A binder for this site on a response regulator transcription factor from Nitrospirota faced a mixed chemical problem. Greasy side chains lay beside exposed backbone groups and charged residues of both signs. Covering greasy surface is generally favorable, but a polar group that loses its water needs a new partner in return.

The target sequence was: MKAKKAAQTDKRVDRRSIRARSITEREAAVLRLVALGYENREIAEELGITVKTVGTHRFKIMNKLAFRNVADLIRYAIAMGIAPIEIE

The starting design, a 90-residue minibinder, was: MTLREKARSSFYALVRLTIRFHEVVRNGRRIPRSALEEVERAYATFKRDIRTYGAVGDKSYAANATEVGDNYFLIAKRAYAASQKFPPNN

Computed backbone of the complex, before any changes:
Amino acid sequence: MKAKKAAQTDKRVDRRSIRARSITEREAAVLRLVALGYENREIAEELGITVKTVGTHRFKIMNKLAFRNVADLIRYAIAMGIAPIEIE
Amino acid sequence: MTLREKARSSFYALVRLTIRFHEVVRNGRRIPRSALEEVERAYATFKRDIRTYGAVGDKSYAANATEVGDNYFLIAKRAYAASQKFPPNN
């Protein structure tokens, strides 16, 4: 299934939109799971990466967005609509 | 339902209410006291569920989830307080 082809086409819509996103797609995935209360081991398992890599992403997110604590991160996730809406 | 699934469910209930509070404030609307009471009940339920899971399950997960859930509740309370400057929804 290649439902993601439409997302690739969207990359040509607006270069400002791409630059306006201050974090990478991988960083956004990590931030979402942090805001949902997952610890680094669980995030690593969910994303198929190492625990060390998760820590690196968290460090970069915190520095890039100048977050001082998890509350700042949570407020950002809410404002950007990153937190999941649906559960099973 | 497992104890972990129960804790996740009550956690997500708290998350949804906090997000709704944020949306209400963004729209310039007052959050009624009854909505705050609902968040307080959701938070109490979550705290019970995560403590119950943490007693017999993954304590590191429980501690991390507790910290995050406490922050959601704080954010919701701050949203409620901020909304009180808006006129009542008659």

All structures and binding changes here were computed predictions, not laboratory measurements.

The binder's first and third helices met a target stretch running from Ala35 through a short loop to Glu42, along with a helix bearing Val70, Ala71, Ile74, Arg75 and Ile78. Each candidate carried one mutation and was compared with the working design, the best up to that point.

With Tyr72 to His, in the third helix, the binder was predicted to grip the target far worse. The tyrosine had hydrogen-bonded to the backbone of target Ala35 while resting against that residue and Ile74. The candidate could not be placed reliably on the target, so its contacts were unknown. Histidine may have been too short to reach that backbone.

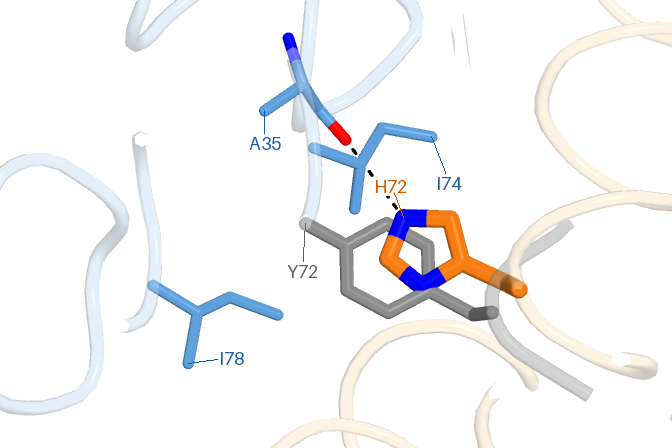
Tyr72 to His near target Ala35, Ile74 and Ile78, with the old side chain gray, the new one orange and target residues blue. Each close-up shows one of several predicted models, with close polar atoms joined by dashes; the description keeps to bonds found in a majority of the models.

When Tyr72 went to Phe, the working design remained by far the better predicted binder. Again no dependable bound arrangement emerged. Phenylalanine keeps the ring and lacks only the hydroxyl, which suggested that the hydrogen bond to target Ala35 mattered greatly.

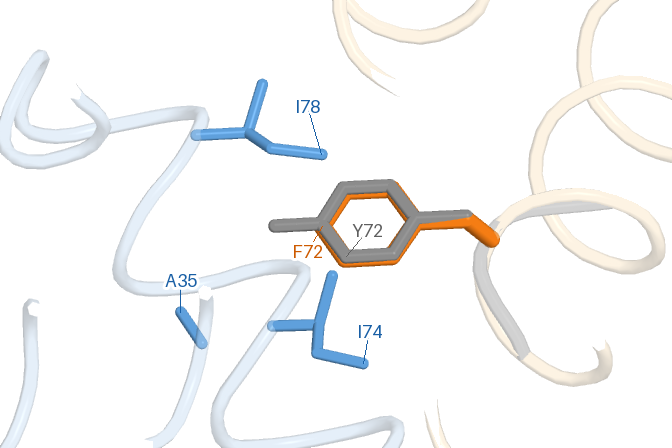
Tyr72 to Phe, laid onto the earlier design's pose, near target Ala35, Ile74 and Ile78.

Next came Asn71 to Ala, which greatly improved predicted binding. This third-helix asparagine had lain against target Val70 and Ala71, whereas the new alanine touched only the latter. A polar amide is costly to bury against nonpolar surface, and removing that cost plausibly outweighed the lost contact. This candidate became the working design.

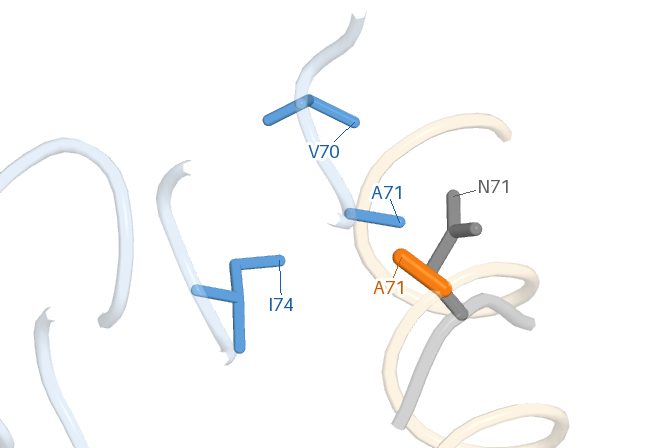
Asn71 to Ala beside target Val70, Ala71 and Ile74.

Changing the binder's Ala71 to Gly left modelled binding about as tight. Alanine's contact with target Ala71 faded to a graze of that residue and Ile74. The methyl group thus seemed to add little, consistent with the earlier gain having come from removing asparagine. Alanine stayed.

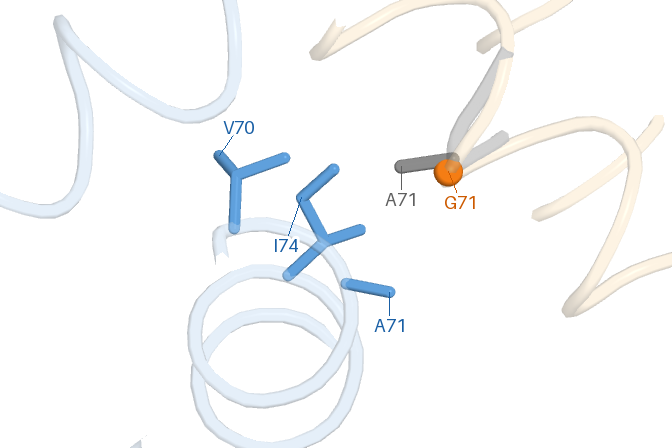
Ala71 to Gly beside target Val70, Ala71 and Ile74.

The binder with Tyr72 to Phe, now alongside its own Ala71, was expected to bind far less avidly than the working design. Tyrosine's hold on target Ala35 and Ile74 gave way to an uncertain placement. The improved neighbor apparently could not compensate for the missing hydroxyl.

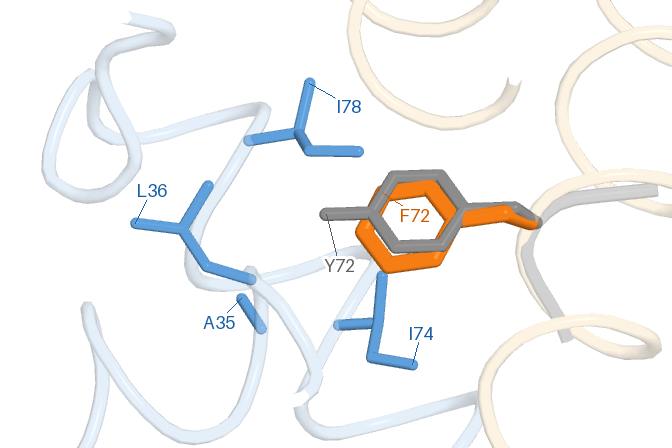
Tyr72 to Phe near target Ala35, Leu36, Ile74 and Ile78.

Glu67 to Leu, in the third helix, gave a large loss in predicted affinity. Both side chains leaned on target Val70, so the contacts did not explain the result. Leucine might look like the natural partner for valine, but matching two greasy residues was no guarantee of improvement.

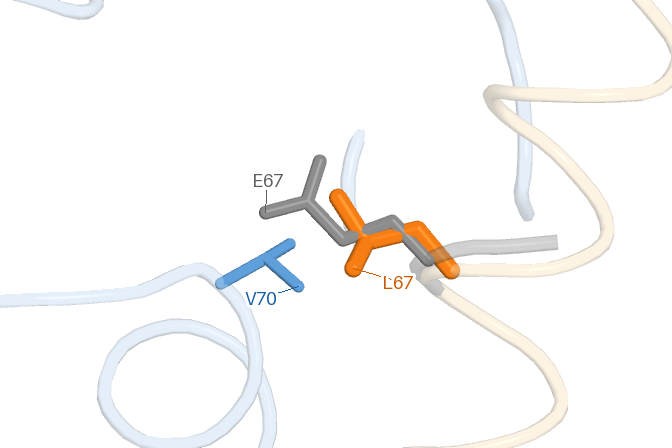
Glu67 to Leu beside target Val70.

With Phe11 to Met, in the first helix, the modelled grip was about the same. The ring had covered target Leu36 and Gly37, which methionine only brushed. Elsewhere, binder Val68 gained contact with target Val70, while binder Tyr12 and Asn64 lost their packing against target Ile87 and Glu39, respectively. The interface seemed to absorb the change, and phenylalanine stayed.

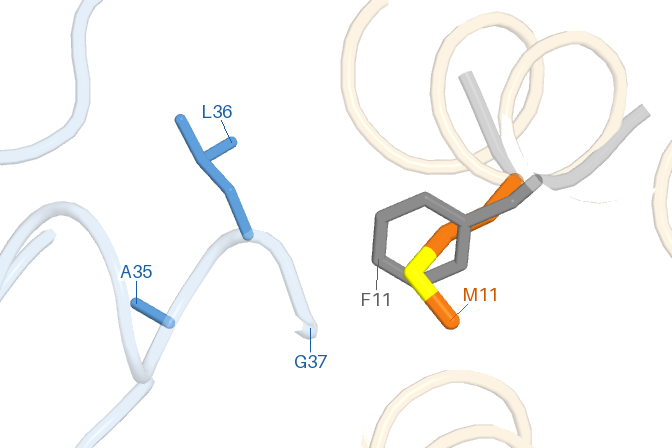
Phe11 to Met near target Ala35, Leu36 and Gly37.

When Tyr72 went to His in the Ala71-bearing binder, the working design was predicted to bind far better than the candidate. No trustworthy complex replaced the one in which tyrosine met target Ala35 and Ile74. Histidine can form hydrogen bonds, so the position probably demanded tyrosine's reach and geometry as well.

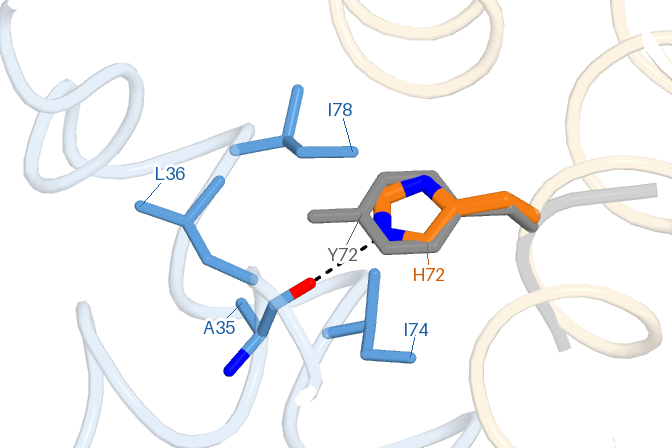
Tyr72 to His near target Ala35, Leu36, Ile74 and Ile78.

Then came Tyr61 to Phe, in the third helix, which left predicted binding essentially alone. Either ring rested on target Glu42, and binder Arg16 picked up contact with target Ile87. This hydroxyl, unlike that of binder Tyr72, appeared dispensable, although the mutation was not kept.

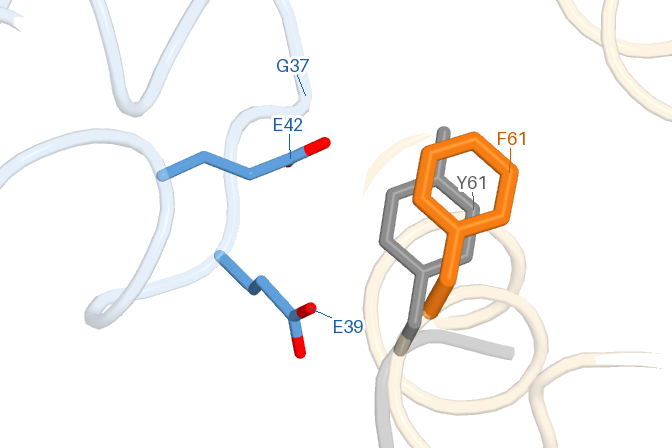
Tyr61 to Phe near target Gly37, Glu39 and Glu42.

Arg8 to Tyr, in the first helix, left the binder holding less tightly in the prediction. Arginine had lain along target Tyr38, whereas the new tyrosine merely grazed target Glu42. A rigid ring perhaps could not follow the flexible arginine's path to the target loop.

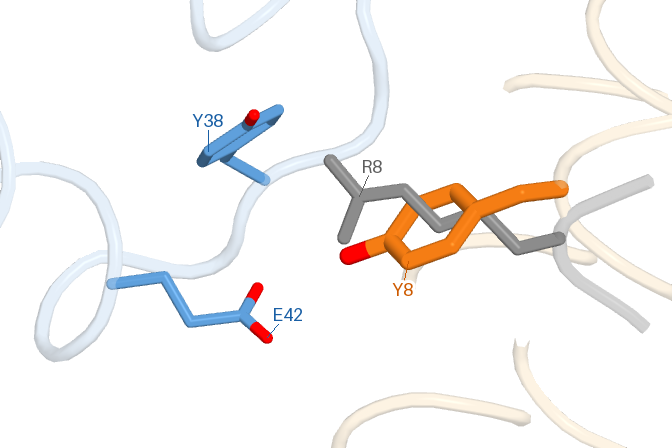
Arg8 to Tyr near target Tyr38 and Glu42.

The binder with Arg16 to Tyr, also in the first helix, was expected to bind about as avidly as the working design. Arginine had only skimmed target Ile87, while tyrosine settled against target Ile85, as did binder Val15. Binder Tyr12 lost its contact with target Ile87, so the changes may have cancelled out. Arginine stayed.

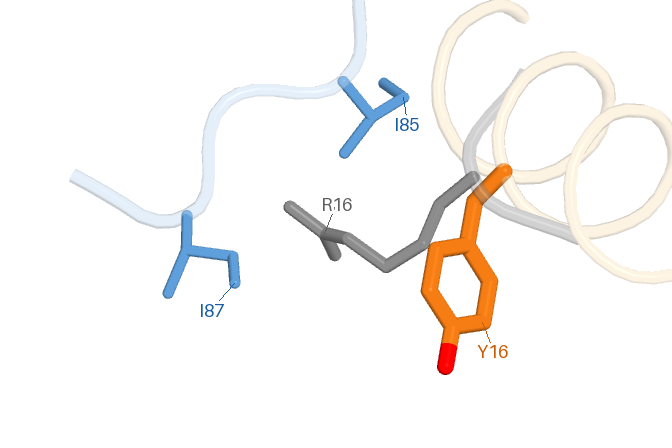
Arg16 to Tyr near target Ile85 and Ile87.

Arg78 to Glu, in the third helix, brought a gain in predicted affinity. The arginine had no stable partner, and in the starting design it had sat near the similarly positive target Arg75. Glutamate formed a salt bridge with that residue, probably turning an unfavorable pairing into an attraction. This candidate became the working design.

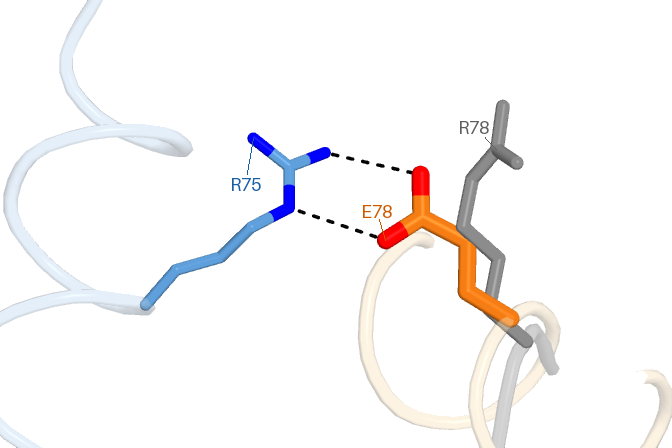
Arg78 to Glu beside target Arg75.

With its Ala71 changed to Met, the binder was predicted to grip worse. Methionine kept the contact with target Ala71 and also reached Ile74. Binder His22 gained contact with target Ala79, but binder Glu67 came away from target Val70. The longer chain may have shifted the fit, and its added packing brought no net benefit.

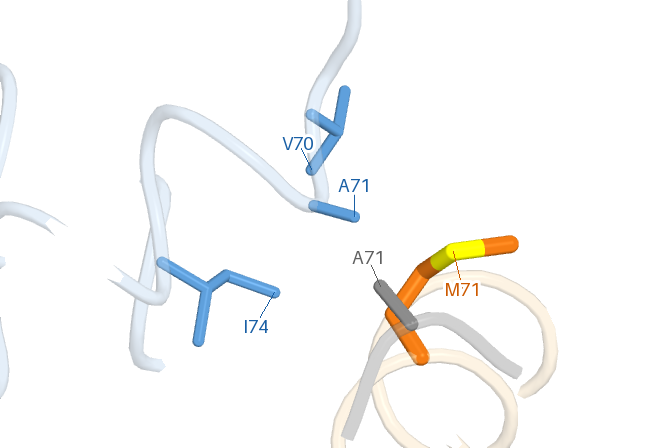
Ala71 to Met beside target Val70, Ala71 and Ile74.

When Ala65 went to Leu, in the third helix, the working design was outperformed in predicted binding. Alanine had made no lasting contact, whereas leucine reached target Gly37, where the absence of a side chain leaves the backbone accessible. Binder Arg8 gained a hydrogen bond to that backbone and binder Tyr12 one to target Tyr38, although binder Arg4 lost its salt bridge with target Glu42. Leucine plausibly filled a gap and helped seat the loop, and it was carried forward.

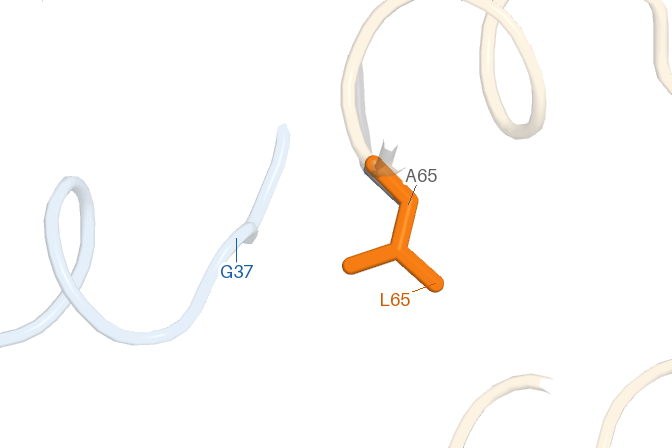
Ala65 to Leu beside target Gly37.

Next was Ser9 to Glu, in the first helix, which made little difference to predicted binding. Neither residue engaged the target consistently. The salt bridge between binder Arg4 and target Glu42 returned without evident benefit, and serine stayed.

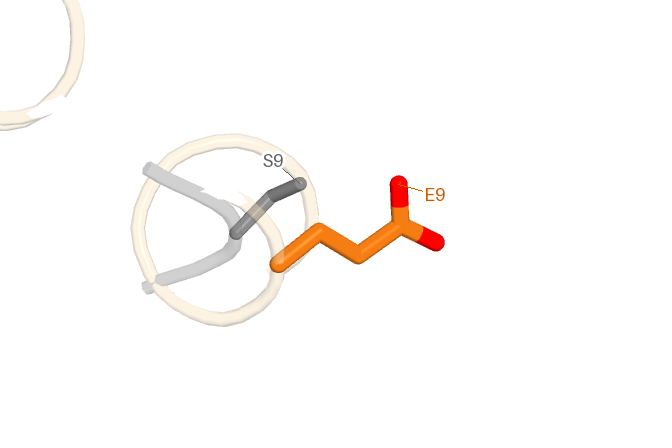
Ser9 to Glu, with no target residue close enough to be drawn.

Glu78 to Asp left the binder attached about as tightly in the model. The shorter acid preserved the salt bridge with target Arg75, and binder His22 gained contact with target Ala79. Charge seemed to matter more than length here. Glutamate was retained.

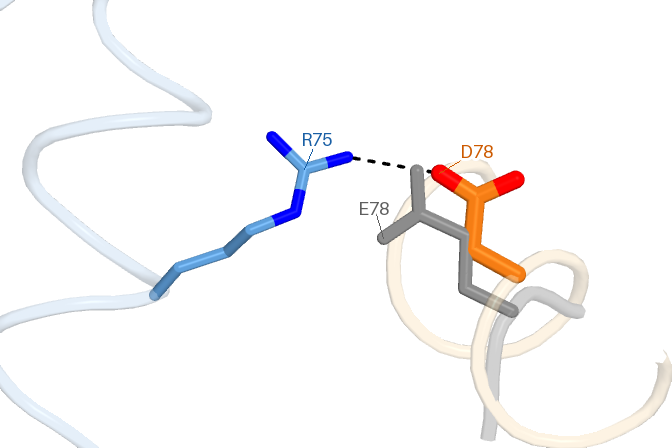
Glu78 to Asp beside target Arg75.

The binder with Ala71 to Tyr was expected to bind about as avidly as the working design. Alanine had touched target Ala71 alone, while the ring also spread over Val70 and Ile74. In exchange, binder Arg8 lost its hydrogen bond to target Gly37, and binder Glu67 and Ile75 parted from target Val70 and Ala71, respectively. Bulk could evidently be accommodated, with gains perhaps offset by losses. Alanine stayed.

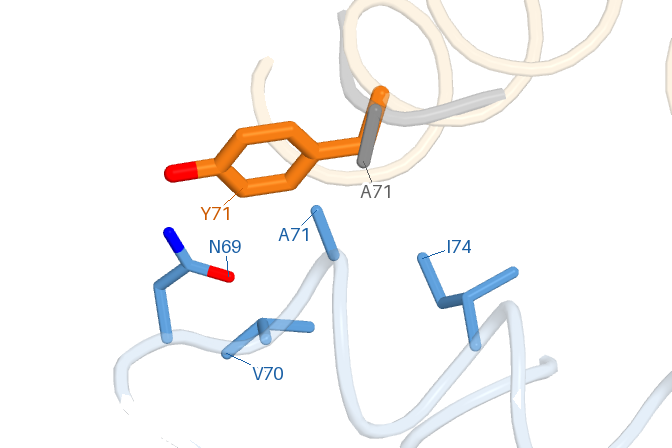
Ala71 to Tyr near target Asn69, Val70, Ala71 and Ile74.

Thr18 to Val, in the first helix, gave roughly equal predicted affinity. Neither of these similarly shaped side chains kept contact with the target, which probably explained the indifference. Binder Ile19 newly touched target Ala83, but the mutation was not adopted.

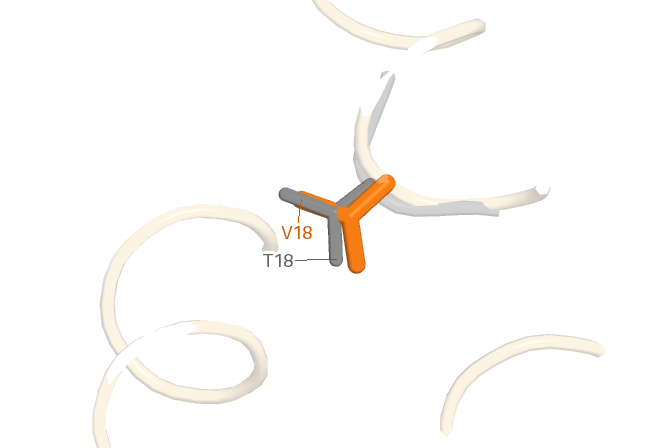
Thr18 to Val, with no target residue near enough to be shown.

With Asp58 to His, in a binder loop, the computed grip was about the same. Aspartate had sat near the like charge of target Glu39, while histidine found no regular partner. Binder Arg4 also regained its salt bridge with target Glu42. Water may already have screened the repulsion, leaving little to gain, and aspartate stayed.

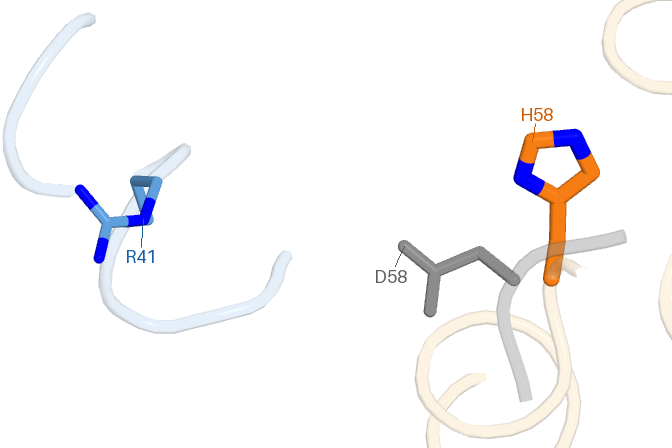
Asp58 to His near target Arg41.

The best design overall combined Asn71 to Ala, Arg78 to Glu and Ala65 to Leu. It had a confidently modelled interface and was predicted to bind far better than the start.

Its sequence was: MTLREKARSSFYALVRLTIRFHEVVRNGRRIPRSALEEVERAYATFKRDIRTYGAVGDKSYAANLTEVGDAYFLIAKEAYAASQKFPPNN

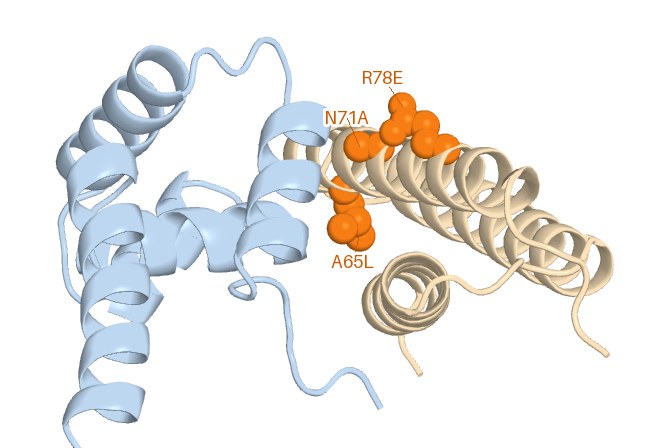
The whole final complex, with the target pale blue, the binder pale orange and side chains that differ from the start as orange spheres.

Taken together, the predictions favored an interface built on the binder's third helix. Position 72 needed tyrosine, bonded to the backbone of target Ala35, and neither phenylalanine nor histidine could substitute. Leucine was preferred to alanine at 65, over target Gly37, and either acid served at 78, opposite target Arg75. Alanine suited binder position 71, where glycine and tyrosine were tolerated but asparagine and, less severely, methionine were disfavored, so size alone was no guide.

The predictions also favored keeping binder Arg8 over tyrosine and Glu67 over leucine, while binder positions 9, 11, 16, 18, 58 and 61 each tolerated the substitution tried. As modelled, this target wanted hydrogen bonds to its exposed backbone, nonpolar cover for its loop glycine and a negative charge facing Arg75, with no amide pressed against its Val70 and Ala71.